# Substitutions in a minibinder against a Burkholderia ankyrin repeat protein

The starting design is a helical minibinder of 64 residues, set against an ankyrin repeat domain-containing protein from Burkholderia. The target sequence may represent just one domain of that protein.

Target: MHDAILEDGSEIFEKVLSWYSSRGVVDDPDINGITPLSSALKFGKVERVERLIDSGANMLSVASNGVTPIKQALYCLEGEDVAISELDVLFKKGIAVSSSEIQDLVESAVFLGKKKVSKWIEDNVRLG

Starting design: PDKRAARRMIRNAERRAGGELERFRIALLEEFQAYKDRNPVSDDESQDFLLALERAYYRMKRAQ

A model of the two together, with the target as the first chain:
Amino acid sequence: MHDAILEDGSEIFEKVLSWYSSRGVVDDPDINGITPLSSALKFGKVERVERLIDSGANMLSVASNGVTPIKQALYCLEGEDVAISELDVLFKKGIAVSSSEIQDLVESAVFLGKKKVSKWIEDNVRLG
Amino acid sequence: PDKRAARRMIRNAERRAGGELERFRIALLEEFQAYKDRNPVSDDESQDFLLALERAYYRMKRAQ
Repeated sequence: MHDAILEDGSEIFEKVLSWYSSRGVVDDPDINGITPLSSALKFGKVERVERLIDSGANMLSVASNGVTPIKQALYCLEGEDVAISELDVLFKKGIAVSSSEIQDLVESAVFLGKKKVSKWIEDNVRLG
Repeated sequence: PDKRAARRMIRNAERRAGGELERFRIALLEEFQAYKDRNPVSDDESQDFLLALERAYYRMKRAQ
């Protein structure tokens, strides 16, 4: 699954995703304990993030390094606009986070100097 | 990441900050940039370093 996340062609990704989804293993981690969802978030594959969630990926799964999907979106290897897009997908798909977790996320964005992200969170995120 | 390098950056940033939280944040990022100027760092290593530095920042923040 992880190699398919980085493939240029969406046909290969969708084929592999369909195989994993049909077997209920969409969250199966790699040898490093990283889930497909975390990998897609890390590398800024926003459409694939959305597809993984729609196929049953757990938005609250914790990678072996302790990083949650919402934290991984913030640490996306692409720029702030991509990180915002990933956060937008997670929140629109109904990720269950507390007000203190949102506050922690804003503080992490400030630490990293990601001012567009911190402003976007404050402007757009509703507490559930 | 190289844990000795991360600990050195944290200690240096603590000295530069003199107990001031915002100075500590800035110093951590400057120490990491200085490290990257001298050492090749992959994107994955960069993320691991920043996570370690962020944990140090929160430890100081909670101690205030």

All structures and binding outcomes here are computed predictions; none comes from an experiment.

The binder meets the target mainly through helix 3. Near the start of that helix, D43 rests on target L77, D44 forms a salt bridge with target K42, and Q47 hydrogen-bonds to target Q72. Binder Q47, L50 and L51 gather around target Y75. Farther along, E54 pairs with target K71, Y57 lies against target F111, and Y58 and K61 meet target E107. From helix 2, R25 also reaches target F111.

Each candidate is made from the best design so far, called the working design, and compared with it. Substitutions always refer to the binder.

## 1. R25L+L29F

Is R25L+L29F a gain or a loss for binding?

Result: Seemingly a large loss in predicted binding. Binder R25 originally lies against target F111 and hydrogen-bonds to its backbone, while L29 only grazes that residue. A leucine side chain cannot donate this bond, which may matter. However, the candidate has no reliable pose, and the two substitutions cannot be judged separately.

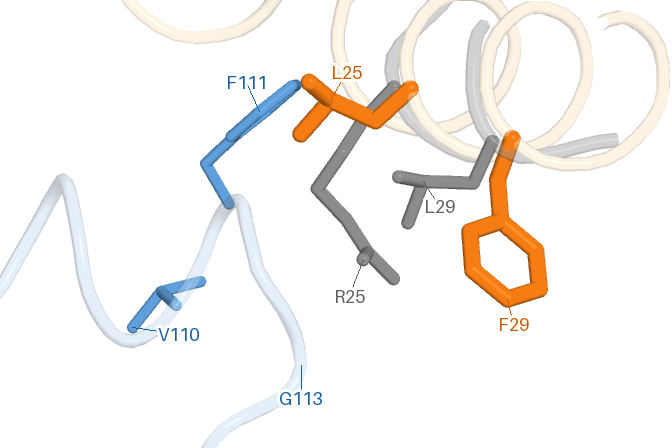
R25L+L29F laid onto the earlier pose near target V110, F111 and G113, with old side chains gray, new ones orange and target residues blue. In every panel, a dashed line is a polar contact in that particular model; the text goes by what most predictions agree on, which may be fewer bonds.

## 2. Q47D

Rank Q47D against the working design: which binds more strongly?

Result: Neither; they look equivalent in the prediction. Like glutamine, aspartate hydrogen-bonds to target Q72 and touches Y75. Its negative charge adds a salt bridge to target K42, and binder D43 picks up contact with target F43. These additions bring no clear benefit, so the starting design stays.

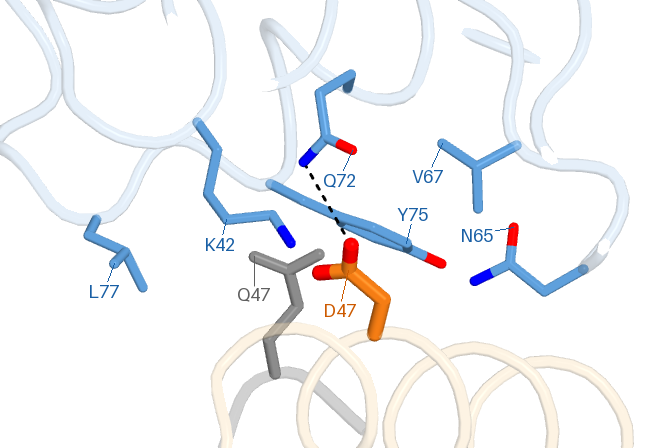
Q47D among target K42, Q72 and Y75.

## 3. D44F+Q47D

Where does D44F+Q47D stand relative to the working design?

Result: Ahead in predicted binding, and it becomes the working design. Position 44 trades its salt bridge to target K42 for a ring nestled against target I34, S39, K42 and F43. Binder D47 now supplies a bridge to K42 and keeps the hydrogen bond to target Q72.

Elsewhere, binder L28 meets target F111 and D43 gains a backbone hydrogen bond with target K42, while target Y75 loses its packing with L51 and its bond to E54. Since Q47D alone changes little, the gain probably comes from F44 covering nonpolar surface, perhaps helped by D47 taking over the charge pairing.

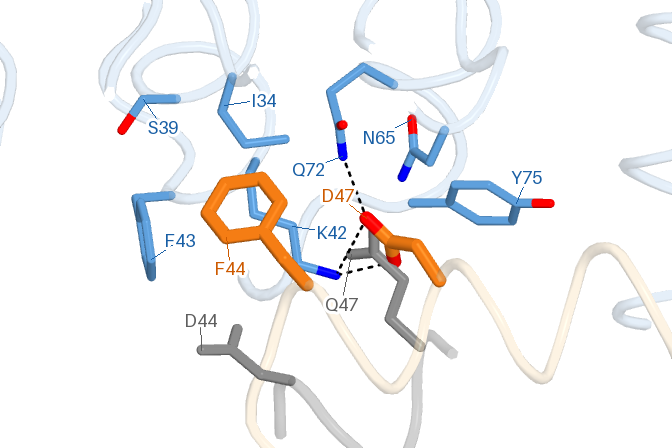
D44F+Q47D with target I34, S39, K42, F43 and Q72.

## 4. D43E

Does D43E affect how the binder binds the target?

Result: It does not appear to; predicted binding is about the same. Glutamate keeps the backbone hydrogen bond with target K42 and the contacts with target F43 and L77. The extra length seems to add nothing, and D43 stays.

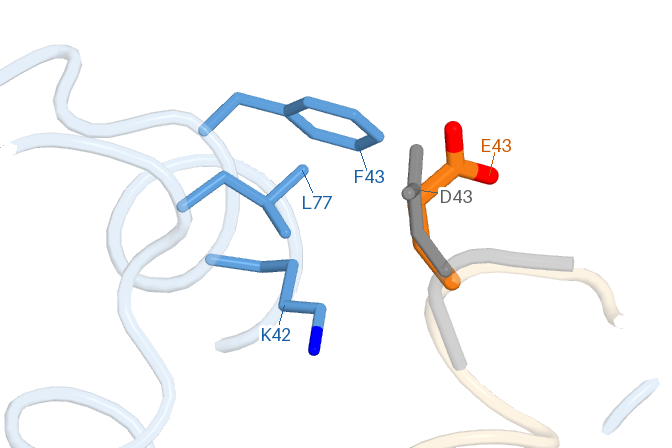
D43E beside target K42, F43 and L77.

## 5. D43V+F44D

Would you call D43V+F44D a gain or a loss?

Result: A loss, as modelled. Aspartate at 44 recovers the salt bridge to target K42 but gives up the ring's broad packing. Binder V43 touches target K42, F43 and L77 without the earlier backbone hydrogen bond, and L50 loses contact with target L112. This fits a useful role for F44, although valine may share the responsibility.

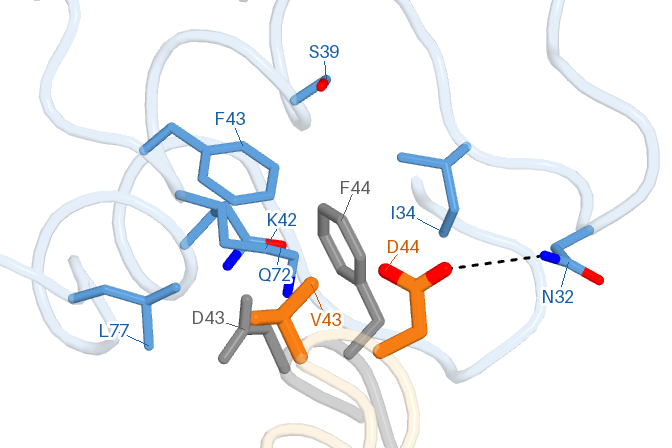
D43V+F44D near target I34, K42, F43 and L77.

## 6. L29V+L53K

Which binds more strongly, L29V+L53K or the working design?

Result: The working design is predicted to, by far. Both original leucines press against target F111, and the candidate cannot be placed with confidence. Valine shortens one side chain and lysine puts a charge on the other, so either could spoil the nonpolar surroundings of that ring.

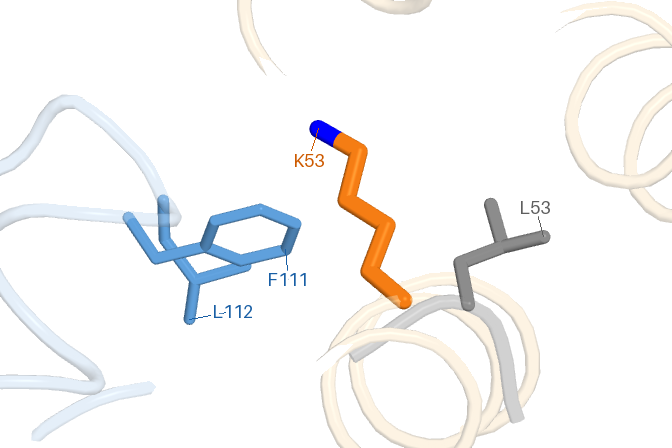
L53K with target F111 and L112.

## 7. F44D+E54L

Where would you place F44D+E54L against the working design?

Result: Far behind in computed binding. Position 44 again exchanges ring packing for a bridge to target K42. Leucine at 54 still touches target S108 and F111, but cannot form glutamate's salt bridge to K71 or hydrogen bond to S108. Binder D43 and Y58 also lose hydrogen bonds, and L50 parts from target L112. Losing polar contacts at 54 plausibly compounds the removal of F44.

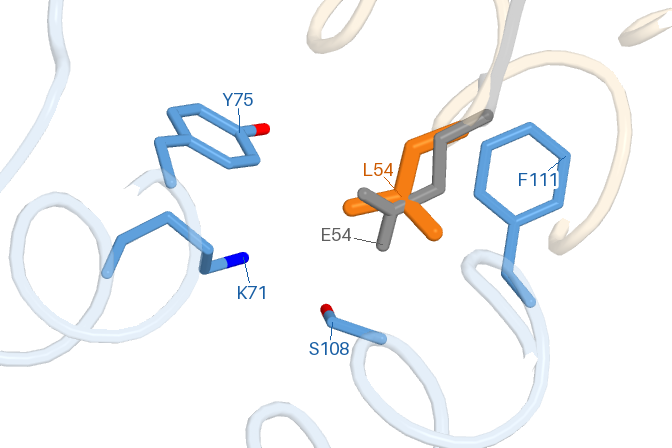
E54L among target K71, Y75, S108 and F111.

## 8. L50Q+E54D

Does L50Q+E54D make a difference to binding?

Result: It seems to: predicted binding weakens greatly. Binder Q50 leaves target L112 and hydrogen-bonds to K114 and the Y75 backbone. Binder D54 keeps its links to target K71 and S108 and adds Y75, but no longer rests on F111.

The pose shifts, giving binder L51, R55 and K61 added contacts while breaking the bonds from R25 to target F111 and from D43 to target K42. The new polar contacts apparently do not repay the disturbance around target F111 and L112.

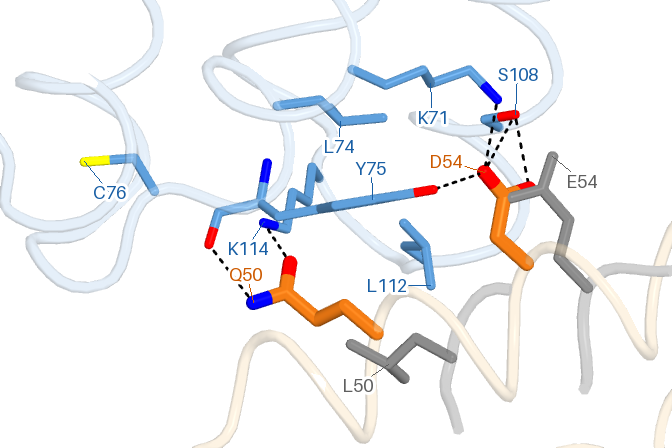
L50Q+E54D with target K71, Y75, S108, L112 and K114.

## 9. L29F+D47I

Does L29F+D47I amount to a gain or a loss?

Result: A large predicted loss. Binder F29 reaches target L112 as well as F111. Isoleucine at 47, however, only skims the surface where aspartate pairs with target K42, bonds to Q72 and leans on Y75. Binder L28, D43 and F44 lose contacts too. The missing polar group at 47 is a plausible cause, though the bulkier F29 may contribute.

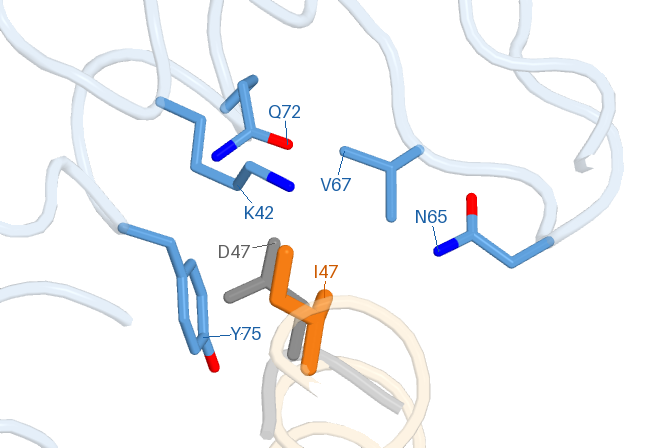
D47I near target K42, Q72 and Y75.

## 10. E54D

Rank E54D alone against the working design: which is stronger?

Result: The working design, by a wide predicted margin. Binder E54 reaches target K71, S108 and F111, whereas the candidate yields no trustworthy pose. Aspartate has the same charge but is one carbon shorter, which suggests that reach matters here. This substitution could also explain much of the decline in candidate 8.

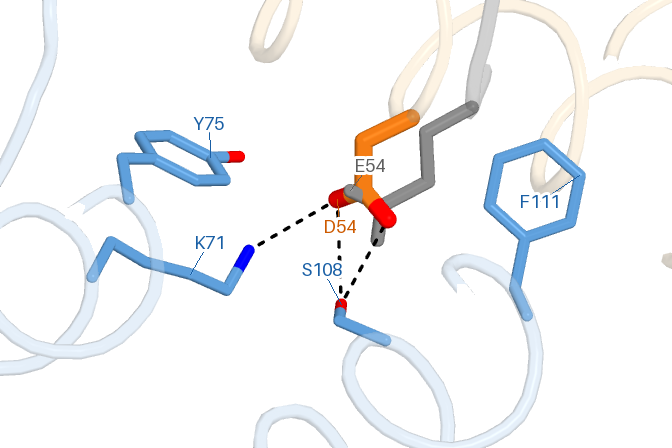
E54D beside target K71, Y75, S108 and F111.

## 11. R25Y

How does R25Y stand beside the working design?

Result: Far behind in the prediction. Arginine lies along target F111 and hydrogen-bonds to its backbone; with tyrosine, the binder's placement is uncertain. Tyrosine can also donate a hydrogen bond, but its rigid ring probably cannot reproduce the geometry of arginine's flexible chain and broad tip.

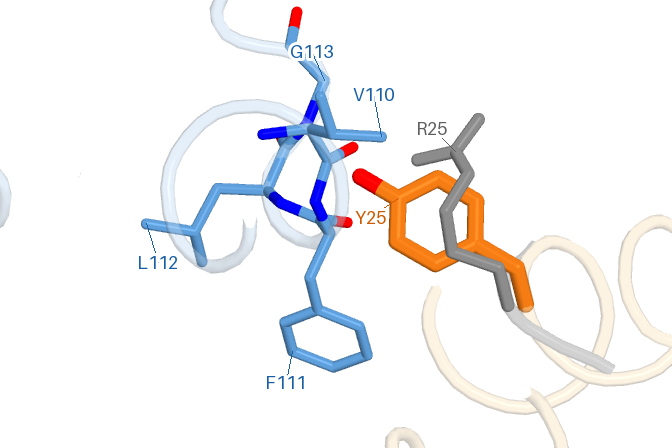
R25Y laid onto the earlier pose, with target V110, F111, L112 and G113.

## 12. L53V

Does L53V alter binding?

Result: Apparently so: modelled binding weakens sharply. Leucine touches target F111, and no dependable pose emerges with valine. Both are hydrophobic, but valine is shorter, branches close to the backbone and is less favorable in helices. Lost reach or a less stable helix 3 could be responsible.

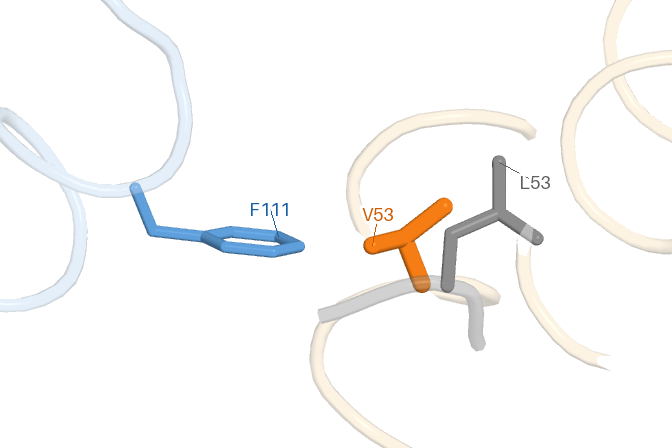
L53V next to target F111.

## 13. L50M

Is L50M a gain or a loss, in your view?

Result: Seemingly a loss in predicted binding. Methionine touches target Y75 and L112 just as leucine does, and binder E54 gains a hydrogen bond to Y75. The contacts do not explain the decline. Leucine's branched, less flexible shape may simply fit better.

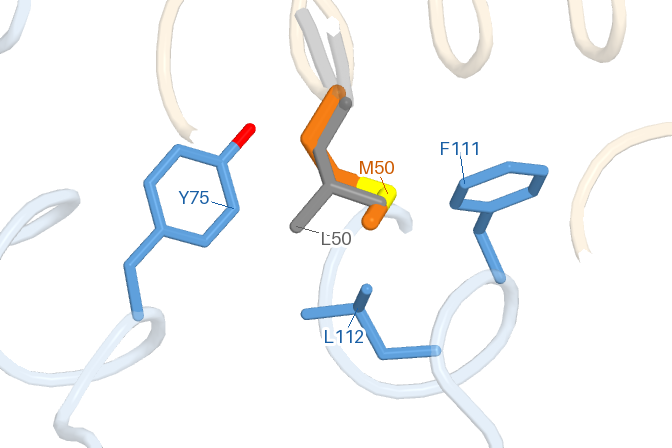
L50M with target Y75, F111 and L112.

## 14. R25K+F44R

Which holds the target more strongly, R25K+F44R or the working design?

Result: The working design is predicted to be much stronger. Binder K25 keeps the positive charge and the contact with target F111, but lacks the bond to its backbone. Binder R44 touches target I34 and N65, giving up the packing on S39, K42 and F43. Either change could be costly, and added contacts from binder D43 and E54 do not compensate.

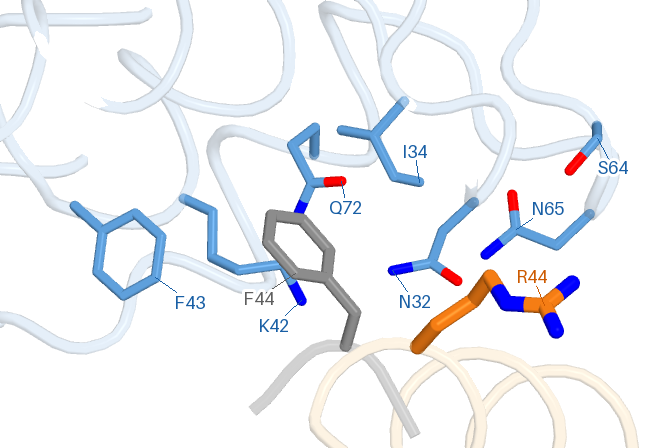
F44R near target I34, K42, F43 and N65.

## 15. L51V

Where does L51V fall relative to the working design?

Result: Level with it in predicted binding. Leucine only brushes target N65, V67, K71 and Y75, and valine brushes Y75 alone. There seems to be little packing to lose, unlike the same exchange at 53. The working design keeps L51.

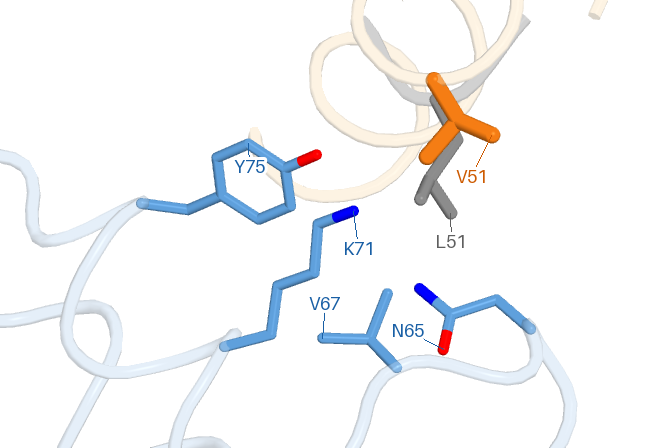
L51V beside target N65, V67, K71 and Y75.

## 16. L28F+F44Y

Does L28F+F44Y have any effect on binding?

Result: It seems to: computed binding is far weaker. In the working design, L28 meets target F111, and F44 sits against target I34, S39, K42 and F43. Both substitutions add bulk, and tyrosine brings a polar hydroxyl. Crowding is possible, but with no reliable pose and neither change tested alone, the cause remains open.

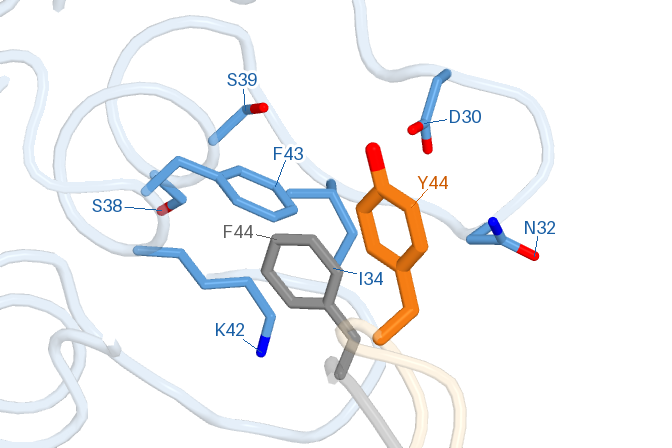
F44Y among target I34, S39, K42 and F43.

## 17. L50Q

Is L50Q on its own a gain or a loss?

Result: A large loss, according to the prediction. Glutamine still touches target Y75 and L112, and binder E54 gains a hydrogen bond to Y75, so the contacts alone give no explanation. A polar amide is probably costly to bury between these largely nonpolar side chains, which fits the milder decline with methionine.

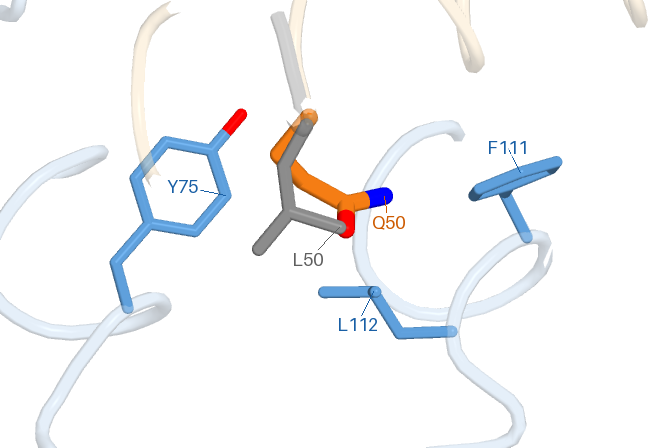
L50Q near target Y75, F111 and L112.

## 18. E54R

Rank E54R against the working design: which binds more strongly?

Result: The candidate is predicted to be far stronger, and it becomes the working design. Where glutamate pairs with target K71, arginine forms a salt bridge with target D104. It lies along target E107, S108 and F111 and keeps the hydrogen bond to S108, although its positive charge sits close to K71.

The pose shifts. Binder S42 meets target N65, F44 makes a backbone-to-backbone hydrogen bond with N65, and D43 forms a salt bridge with target K42. In exchange, F44 leaves target I34, and D43 loses its backbone bond and its contact with target L77.

Taken with the leucine and aspartate candidates, this suggests that position 54 needs length and a charged tip that can reach a partner. Binder D47 pairs with target K71 in the new pose, which may ease the repulsion.

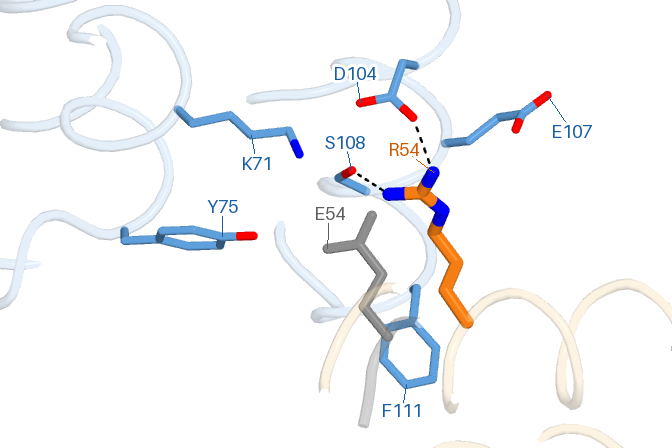
E54R with target K71, D104, E107, S108 and F111.

## 19. Y58W

Where does Y58W stand against the working design?

Result: Behind it in modelled binding. Tyrosine rests on target E107 and hydrogen-bonds to its backbone. Tryptophan touches both target E107 and V110 but makes no such bond. The wider contact is apparently worth less than the hydrogen bond, and Y58 stays.

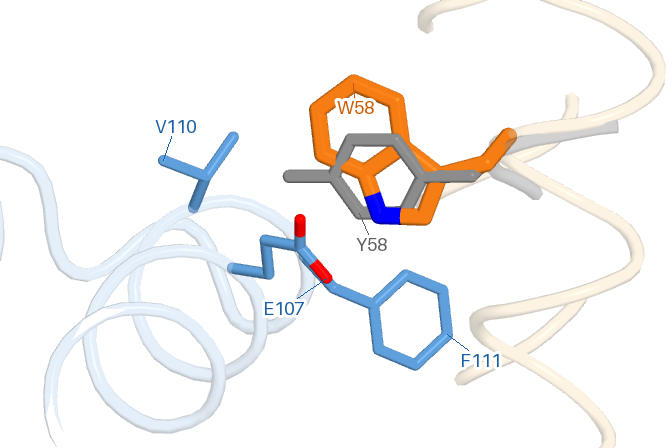
Y58W beside target E107, V110 and F111.

## The final design

The best design overall is candidate 18, which carries D44F+Q47D+E54R and is predicted to bind far better than the start.

Final design: PDKRAARRMIRNAERRAGGELERFRIALLEEFQAYKDRNPVSDFESDDFLLALRRAYYRMKRAQ

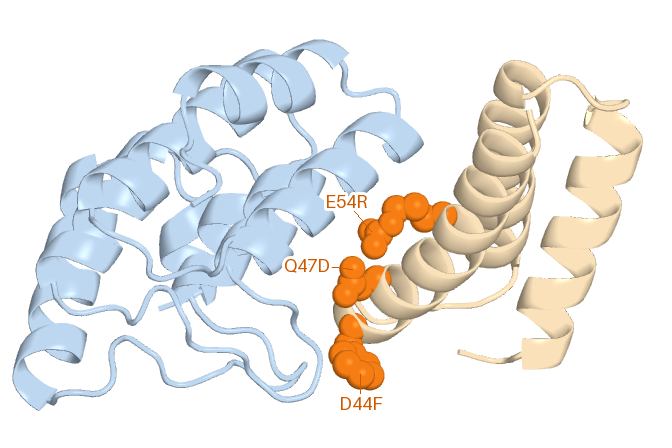
The whole final complex, with the target pale blue, the binder pale orange and the side chains of D44F+Q47D+E54R as orange spheres.

## What this target wants from a binder

The predictions favor close packing around target F111 and L112, supplied by binder L28, L29, L50, L53 and Y57, with R25 bonding to the F111 backbone. Single substitutions support arginine at 25 and leucine at 50 and 53. The evidence for L28 and L29 comes only from paired changes, and Y57 is untested.

Beside this patch, they favor a long, charged side chain at 54, above all arginine reaching target D104, and tyrosine at 58 bonding to the backbone of target E107. At the start of helix 3, they favor phenylalanine at 44 together with aspartate at 47, which can pair with a target lysine. Positions 43 and 51 tolerate the conservative changes tried, though these, like most substitutions here, precede the E54R shift in pose.

The predictions argue against shortening 53 or 54, making 50 polar, or giving up the hydrogen bonds from 25 and 58 to the target backbone. Keeping a charge or adding a contact does not by itself ensure better predicted binding.